A binder for this site on the PepSY domain-containing protein from Lichenibacterium faced a mixed chemical problem. A helix and neighbouring strands presented a patch of hydrophobic side chains, with an arginine, a lysine and exposed backbone along its edges. Covering such a patch releases water, but any polar group buried along the way needs a new partner.

The binder was a nanobody, and a script made each variant from the working design, meaning the best one so far. Every structure and outcome here reflects a computer prediction of the interface, not a laboratory measurement.

Target sequence: MTDNGPTSKMFTVFNALRERLSAADLTFAPAAYRDDAMSLVVNEPGEYWEIDVLEDGTVDVEVYVSQGLSDDPAGDIDRLIQRNSDEEPTPPPSERN

Starting nanobody: QVQLVESGGGLVQAGGSLRLSCAASGSISNIVAMGWYRQAPGKQRELVAAIIGDRFPIYADSVKGRFTISRDNAKNTVYLQMNSLKPGDTAVYYCNLLLLEGDDVVDYWGQGTQVTVSS

The predicted pose of the binder on its target:
């Protein structure tokens, strides 16, 4: 039951990857951040890995590396607020979910 | 037609190191995973390490901290650096390529290379 087009490819690849992560005894969580992908999320110390399986079965991998705890939380929060208030008169194609 | 070319096996004393390599060539379009499995006599083939997509490494618990997998994406080549080898690592090591072909995933296997760790 695997020949139903792009959704079938995505599900087939996703399951194959889930089995590989399980065989490596990794802790992971499924996620659906996008309508056109199924994701597996792996948390490691200091790192967050997102493994996206797209509709055509393509596998994209992104890693986010911790910058550590802020030395100046109030200042960092102010800079974040400032960036979204003044820095971008036309907002980027960022999305609010 | 996909071909896998393996190298790097051999005999080594316990505590030693070996580096395996495997290059994939042919009609390769959608690599899901590439890596290494091993099989000792009388045992089932088991995962050793793999790269998921283009850069996410996974390892079997028995080799974490001792083995390092890496991939040269331009050459479709995967490397397994095996350090602190133990007699229990003795096995035939098989390169594996998991490839999306049409609507299904297909495993390709190398010929296998013997790794023997003597005490």
């Amino acid at each position: 039951m695997t020949d139903n087009g792009p959704t079938s490819k995505m599900f087939t690849v996703f399951n194959a990857l889930r089995e590989r992560l399980s065989a490596a005894d990794l802790t992971f969580a499924p996620a659906a951040y996008r309508d056109d992908a199924m994701s597996l999320v792996v948390n490691e110390p200091g790192e967050y890995w997102e493994i996206d399986v797209l509709e055509d079965g393509t596998v994209d991998v992104e890693v986010y590396v911790s910058q550590g705890l802020s030395d100046d939380p109030a200042g960092d929060i102010d800079r974040l607020i400032q960036r979204n208030s003044d820095e971008e008169p036309t907002p980027p194609p960022s999305e609010r979910n | 037609q996909v071909q896998l070319v393996e190298s790097g096996g051999g005999l080594v004393q316990a505590g030693g190191s070996l580096r395996l390599s495997c290059a994939a060539s042919g009609s390769i379009s959608n690599i899901v995973a590439m890596g290494w499995y091993r099989q000792a006599p009388g045992k089932q083939r088991e995962l050793v390490a793999a790269i998921i997509g283009d850069r996410f490494p996974i390892y079997a618990d028995s080799v974490k901290g001792r083995f390092t997998i890496s991939r040269d994406n331009a050459k479709n080549t995967v490397y397994l650096q095996m350090n602190s080898l133990k007699p229990g690592d003795t096995a035939v090591y098989y390169c594996n390529l998991l490839l999306l072909e049409g609507d299904d995933v297909v495993d390709y296997w190398g010929q296998g290379t013997q790794v023997t760790v003597s005490s």

Numbering runs sequentially along each chain, not by an antibody scheme. All substitutions were in the nanobody, in its binding loops CDR1, CDR2 and CDR3.

The first variant had isoleucine in place of Phe56, a CDR2 residue whose ring lay among the target's Leu21, Leu26, Val42, Trp49, Ile51 and Val61. It scored far below the starting design, and no reliable bound arrangement emerged. Isoleucine is also hydrophobic, but it branches close to the backbone and may have been the wrong shape for this pocket.

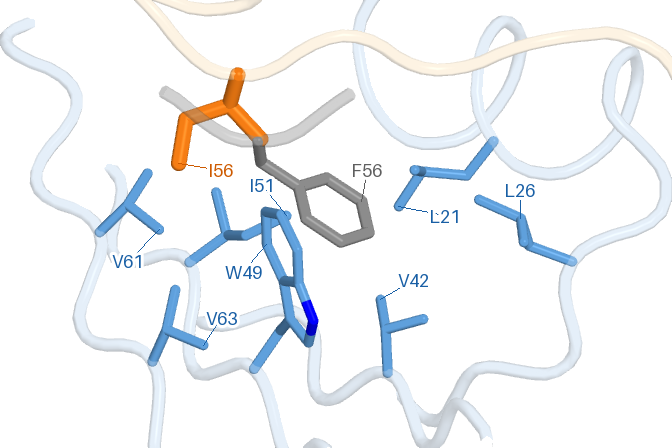
Isoleucine (orange) in place of Phe56 (gray), with target residues in blue, including Leu21, Val42, Trp49 and Ile51. Dashes in these pictures mark polar contacts in a single prediction; the text goes by what most predictions agree on, which may be fewer bonds.

Next came serine in place of Gly53, arginine in place of Phe56 and glutamate in place of Gly102. While Phe56 occupied the pocket, Gly53 grazed the target's Val59 and Val61, and Gly102 in CDR3 grazed its Lys9. The modelled interaction became much weaker, with no dependable placement. Burying arginine's charge was a plausible cause, though it was not tested alone.

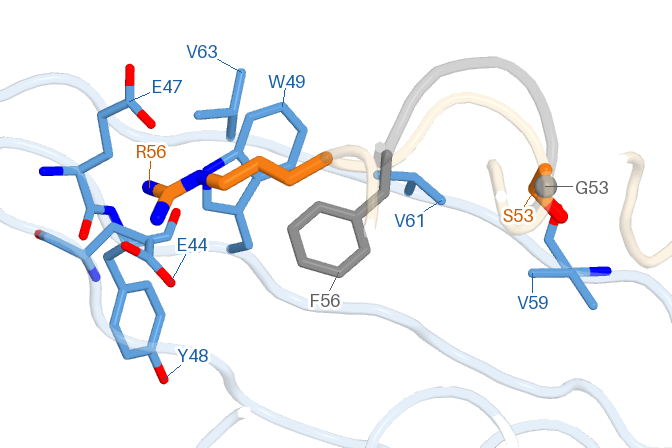
Arginine in place of Phe56 and serine in place of Gly53, overlaid on the earlier pose near target Trp49, Val59 and Val61.

Methionine in place of Phe56 again removed the ring from the hydrophobic pocket. This variant scored above the start and became the working design. Met56 rested against the target's Val42, Trp49 and Ile51, and nanobody Pro57 also reached that tryptophan, while nanobody Lys64 lost a hydrogen bond to the backbone of target Ala24. A flexible, unbranched chain may have settled more comfortably here, despite touching less of the pocket.

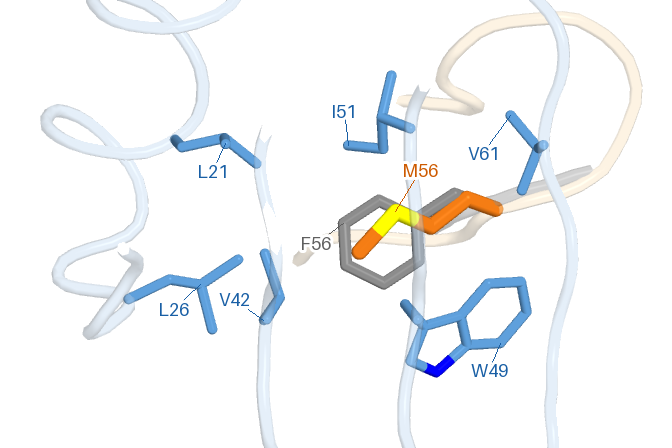
Methionine in place of Phe56, among target residues including Val42, Trp49 and Ile51.

Onto that design went isoleucine in place of Val32, serine in place of Gly53 and aspartate in place of Gly102. Val32 in CDR1 lay against the target's helix at Val13 and Leu17, while Gly53 skimmed target Val59 and Val61, and Gly102 target Lys9. The modelled interaction got stronger, and all three substitutions were carried forward.

Ile32 and Ser53 kept their predecessors' neighbours, and the backbone of Asp102 hydrogen-bonded to target Lys9. Other contacts shifted: nanobody Leu100 gained target Thr58, for example, and nanobody Ile52 lost target Ile51. Fuller packing on the helix or the new bond could have helped, but their effects could not be separated.

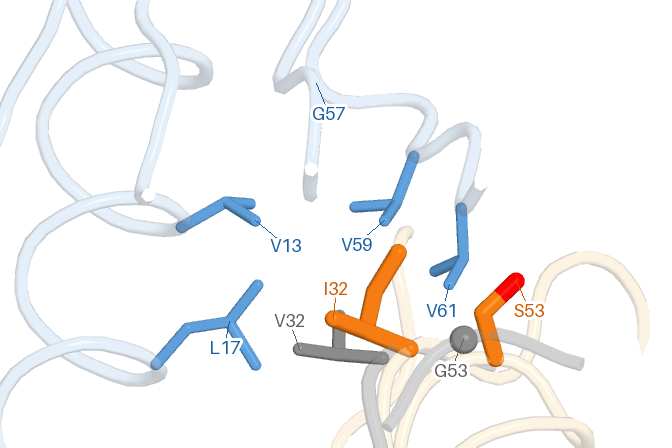
Isoleucine in place of Val32 and serine in place of Gly53, with target Val13, Leu17, Val59 and Val61.

Arginine in place of Met56 was paired with tyrosine in place of Leu100. The methionine sat in the pocket by target Trp49, and the CDR3 leucine lay on target Gly57 and Thr58. The pair scored far below the working design and gave no trustworthy complex. A charge in the pocket was again suspect, although the bulkier tyrosine may have contributed.

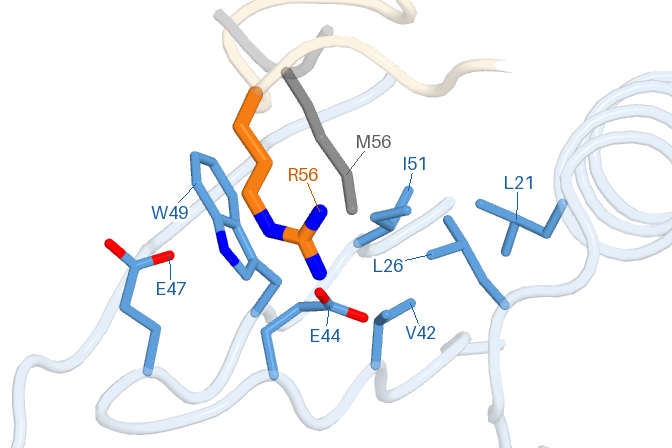
Arginine in place of Met56, overlaid on the earlier pose near target Val42, Trp49 and Ile51.

Another variant had glycine in place of Ser53, glutamate in place of Asp102 and glutamate in place of Asp104. Ser53 lightly touched target Val59 and Val61; Asp102 bonded through its backbone to target Lys9, which Asp104 only brushed. The modelled interaction weakened. Glu102 lacked that hydrogen bond, and nanobody Leu100 lost target Thr58, suggesting that CDR3 was less well seated.

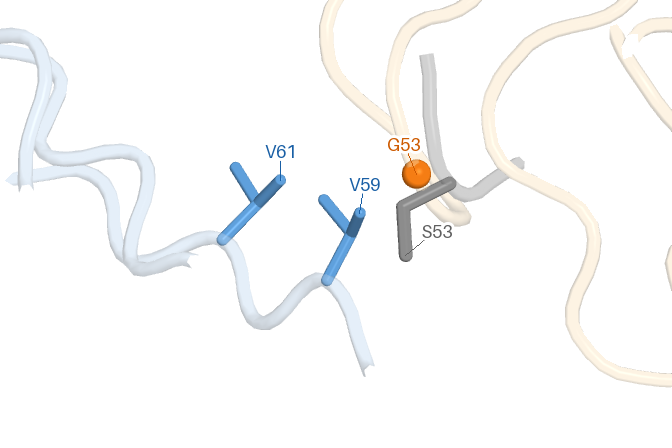
Glycine in place of Ser53, beside target Val59 and Val61.

In CDR3, isoleucine in place of Val105 came with glutamate in place of Asp107. Val105 nestled against the target's Lys9, Thr12 and Val13, and Asp107 formed a salt bridge with its Arg20. The variant scored far below the working design and could not be placed with confidence. Each side chain grew by just one carbon, so one or both positions may have had tight geometric limits.

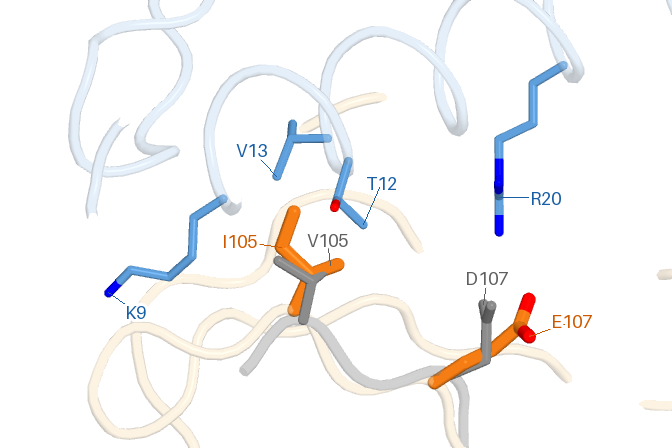
Isoleucine in place of Val105 and glutamate in place of Asp107, overlaid on the earlier pose with target Lys9, Thr12, Val13 and Arg20.

Glutamine in place of Asp102 and tryptophan in place of Asp107 changed the partners of target Lys9 and Arg20, respectively. A much weaker modelled interaction followed, with no settled binding geometry. Removing two negative charges near positive target residues was a likely cost, and the large ring may also have been hard to fit.

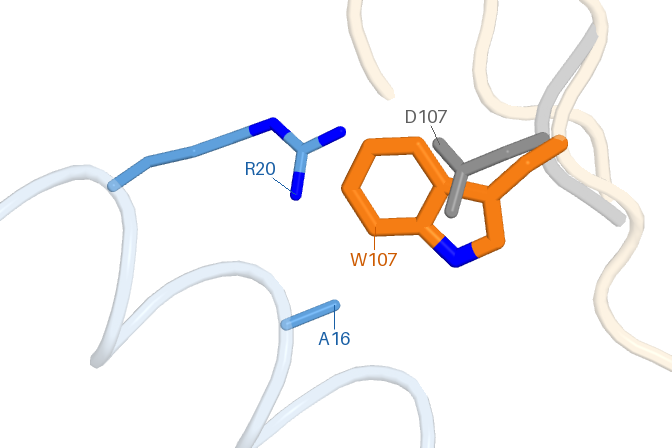
Tryptophan in place of Asp107, overlaid on the earlier pose beside target Ala16 and Arg20.

Tyrosine in place of Asp104 altered a CDR3 residue that made only glancing contact with target Lys9. It scored far below the working design. The nanobody shifted on the target, and Tyr104 found no consistent partner. The contacts did not explain so large a drop, though the aspartate may have supported the loop's shape or charge.

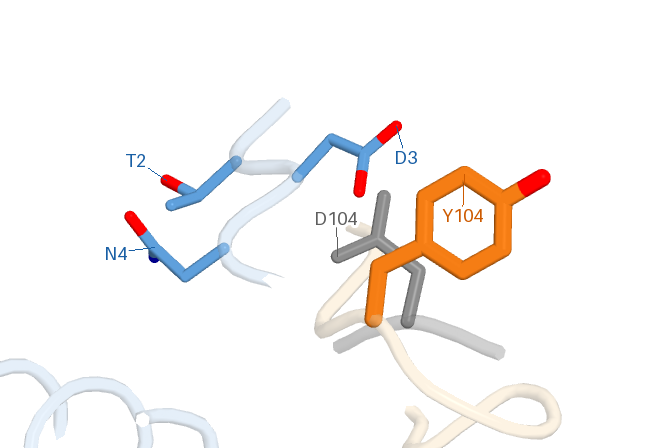
Tyrosine in place of Asp104, with target Thr2, Asp3 and Asn4.

One variant involved all three loops, with leucine in place of Ala33, tyrosine in place of Ser53 and threonine in place of Asp103. Ala33 just reached target Leu17 and Arg20, Ser53 skimmed target Val59 and Val61, and Asp103 had no regular partner. It scored about level with the working design and was not kept.

Leu33 now pressed on target Arg20 and Tyr53 on target Val61, while Thr103 brushed target Lys9. Hydrogen bonds appeared elsewhere, but nanobody Leu98 lost target Arg20 and nanobody Ile58 lost target Leu21. Gains and losses may have cancelled.

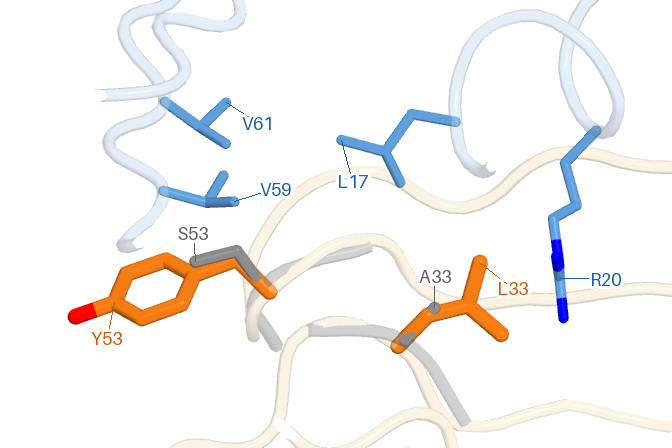
Tyrosine in place of Ser53 and leucine in place of Ala33, with target Leu17, Arg20, Val59 and Val61.

Glutamine in place of Arg55 changed a CDR2 residue that leaned on Val61 in a target strand. The modelled interaction got far weaker, leaving the nanobody's position uncertain. In the starting model, the arginine had also hydrogen-bonded to that valine's backbone, and a shorter, neutral side chain perhaps could not hold the strand in the same way.

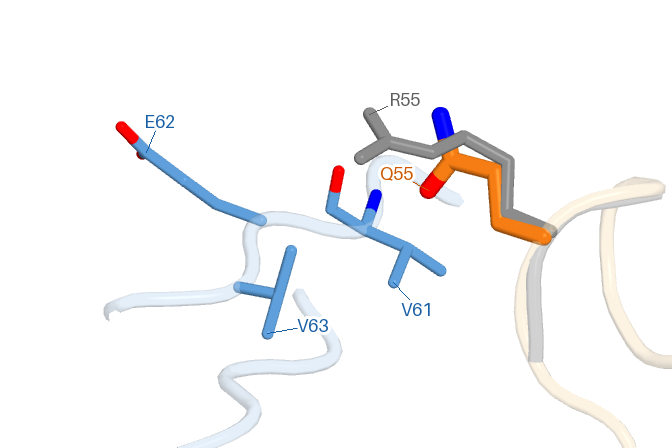
Glutamine in place of Arg55, overlaid on the earlier pose by target Val61, Glu62 and Val63.

Isoleucine in place of Leu100 was tried with alanine in place of Val105. The leucine covered target Gly57 and Thr58, and the valine met target Lys9, Thr12 and Val13. Together they scored far below the working design, without a credible bound structure. Moving one side chain's branch and trimming the other may have spoiled the fit of CDR3.

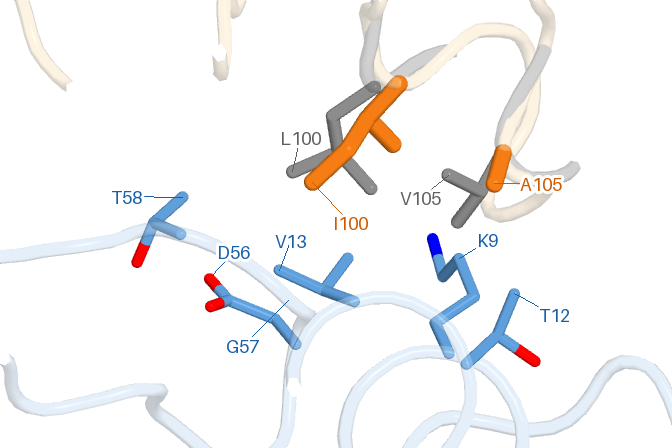
Alanine in place of Val105 and isoleucine in place of Leu100, overlaid on the earlier pose near target Thr12, Val13, Gly57 and Thr58.

Alanine in place of Ser53 accompanied glutamine in place of Arg55, where the serine grazed target Val59 and Val61 and the arginine lay against the latter. The modelled interaction was much weaker, and no clear arrangement emerged. Since Gln55 alone had done similar damage, this revealed little about the alanine.

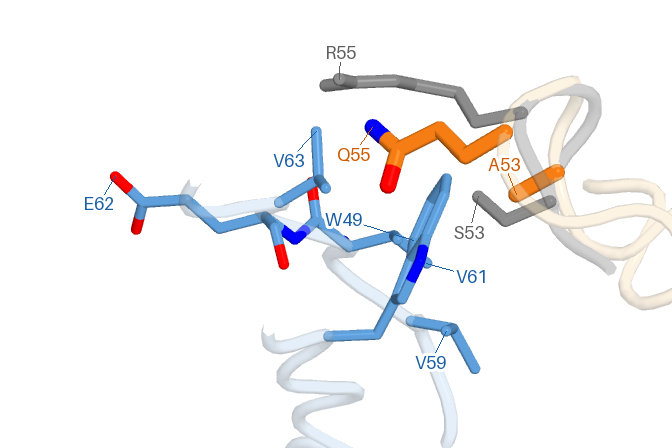
Glutamine in place of Arg55 and alanine in place of Ser53, overlaid on the earlier pose near target Trp49, Val59 and Val61.

Then came leucine in place of Ala33, serine in place of Arg55 and proline in place of Asp103. Ala33 sat at the fringe of target Leu17 and Arg20, Arg55 rested on target Val61, and Asp103 made no lasting contact. This combination scored below the working design.

Ser55 only skimmed target Trp49 and Val61, and Leu33 met target Arg20 as nanobody Leu98 left it. Pro103 brushed target Lys9, with which nanobody Asp102 traded its backbone hydrogen bond for a salt bridge. Losing Arg55 was a likely cost, consistent with the glutamine variants.

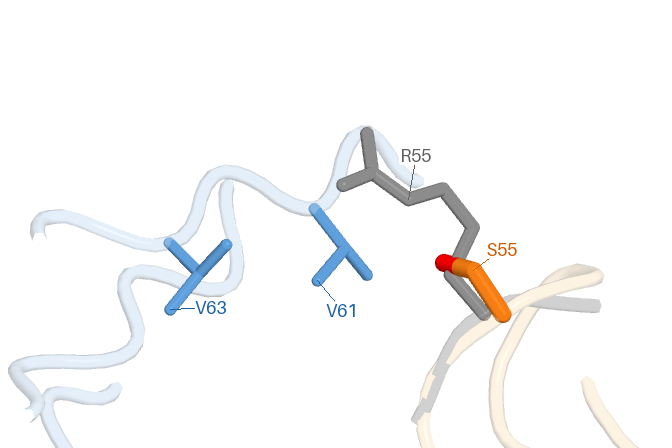
Serine in place of Arg55, beside target Val61 and Val63.

Serine in place of Ala33 was combined with glutamate in place of Asp54. The alanine lightly touched target Leu17 and Arg20, while the CDR2 aspartate had no stable target partner. The modelled interaction strengthened, making this the working design. Ser33 both lay against target Arg20 and hydrogen-bonded to it, Glu54 stayed unengaged, and nanobody Ile58 lost target Leu21. The added hydroxyl offered a visible explanation, but neither substitution was tested alone.

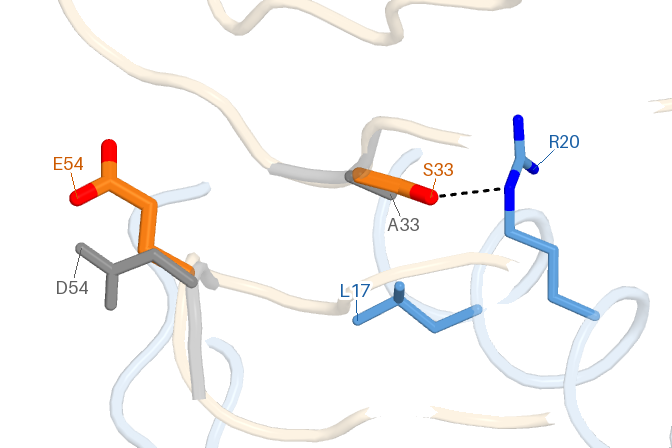
Serine in place of Ala33 and glutamate in place of Asp54, with target Leu17 and Arg20.

The following variant carried leucine in place of Ser33, asparagine in place of Asp104 and tyrosine in place of Asp107. Ser33 and Asp107 were both polar partners of target Arg20, and Asp104 grazed target Lys9. It scored far below the working design.

Leu33 touched target Arg20 without a hydrogen bond, Tyr107 hardly reached it, and Asn104 had no steady partner. Nanobody Tyr37 gained a bond to that arginine, and contacts around target Lys9 rearranged, but these apparently could not make up for the lost interactions.

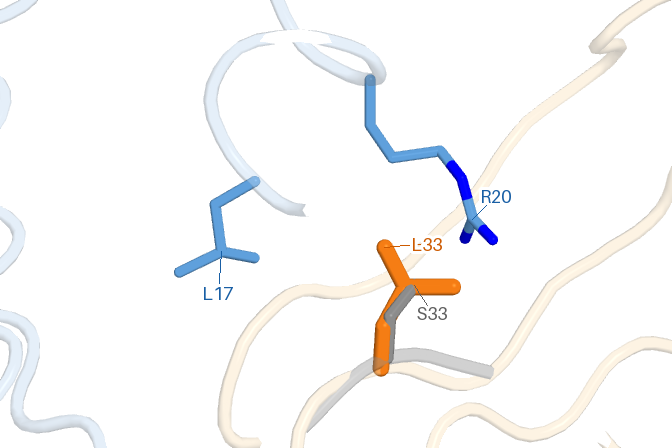
Leucine in place of Ser33, beside target Leu17 and Arg20.

Isoleucine in place of Arg55, glutamine in place of Ile58 and glutamine in place of Asp102 arrived together. Arg55 bonded to the backbone of target Val61, Ile58 in CDR2 sat against target Arg20, Ala24 and Leu26, and the Asp102 backbone bonded to target Lys9. The modelled interaction weakened sharply, and the complex was too uncertain to interpret. Any of the three could have been responsible.

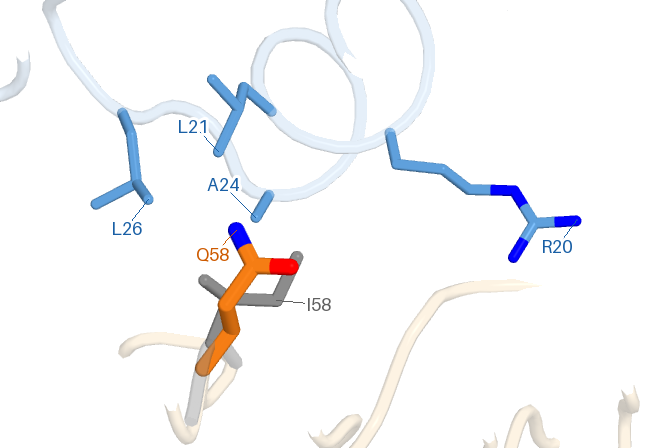
Glutamine in place of Ile58, overlaid on the earlier pose among target Arg20, Leu21, Ala24 and Leu26.

Glutamate in place of Ile58 changed only the residue lying on target Arg20, Ala24 and Leu26. It scored far below the working design, with no convincing placement. An acid might seem a natural match for the nearby arginine, but this spot was largely nonpolar, and the substitution probably sacrificed packing while burying a charge.

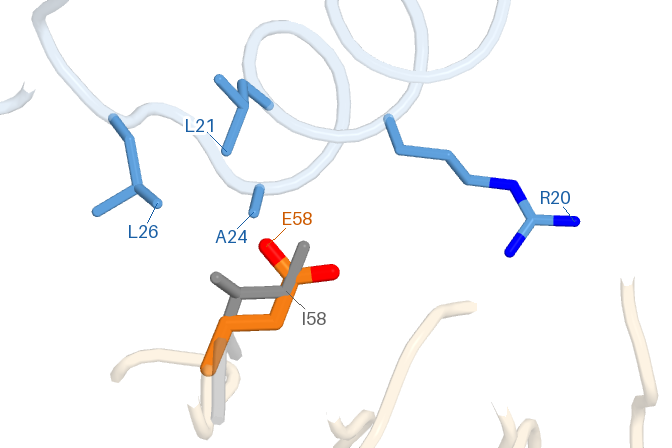
Glutamate in place of Ile58, overlaid on the earlier pose among target Arg20, Leu21, Ala24 and Leu26.

Methionine in place of Tyr59 came with glycine in place of Leu98. The CDR2 tyrosine brushed target Ala24, and the CDR3 leucine lay against target Arg20. The modelled interaction became far weaker. Met59 kept the same faint contact, but Gly98 scarcely reached the arginine, and nanobody Asn96 lost its hydrogen bond to it. New CDR3 contacts along the target helix seemingly did not repay the lost support around that arginine.

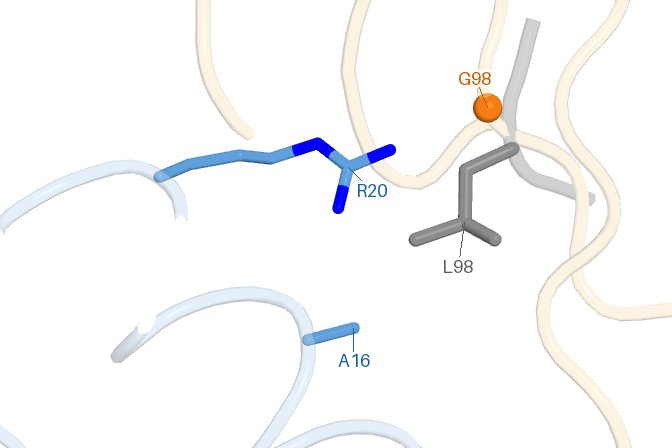
Glycine in place of Leu98, with target Ala16 and Arg20.

The best design overall therefore carried isoleucine in place of Val32, serine in place of Ala33, serine in place of Gly53, glutamate in place of Asp54, methionine in place of Phe56 and aspartate in place of Gly102. It scored far above the start, and its interface was predicted with moderate confidence. In its final model, Ser53 also hydrogen-bonded to the backbone of target Val59.

Final nanobody: QVQLVESGGGLVQAGGSLRLSCAASGSISNIISMGWYRQAPGKQRELVAAIISERMPIYADSVKGRFTISRDNAKNTVYLQMNSLKPGDTAVYYCNLLLLEDDDVVDYWGQGTQVTVSS

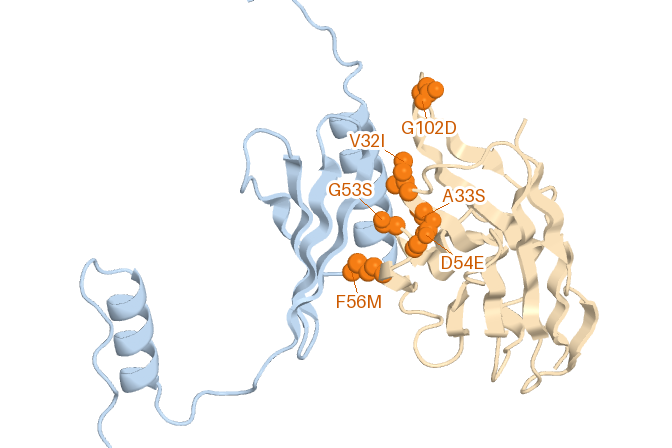
The final complex, with the target pale blue, the nanobody pale orange and the side chains that differ from the start as orange spheres.

For the target's hydrophobic patch, the predictions favored nonpolar side chains of particular shapes. At nanobody position 56, facing target Val42, Trp49 and Ile51, methionine beat phenylalanine, while isoleucine fared far worse. The nanobody's Ile32, Ile58, Leu100 and Val105 extended the packing across the helix and adjoining surface.

Around the polar edge, they favored surrounding target Arg20 with the nanobody's Asp107 for a salt bridge, Ser33 and Asn96 for hydrogen bonds, and Leu98 for packing. They also favored keeping nanobody Arg55 against the target strand and aspartates at nanobody positions 102 and 104, near target Lys9.

The clearest things to avoid, each tested alone in the nanobody, were isoleucine at 56, glutamine at 55, glutamate at 58 and tyrosine at 104. With less certainty, since the substitutions came in groups, the predictions also argued against arginine at 56, replacing Asp107, and reshaping the hydrophobic side chains of CDR3.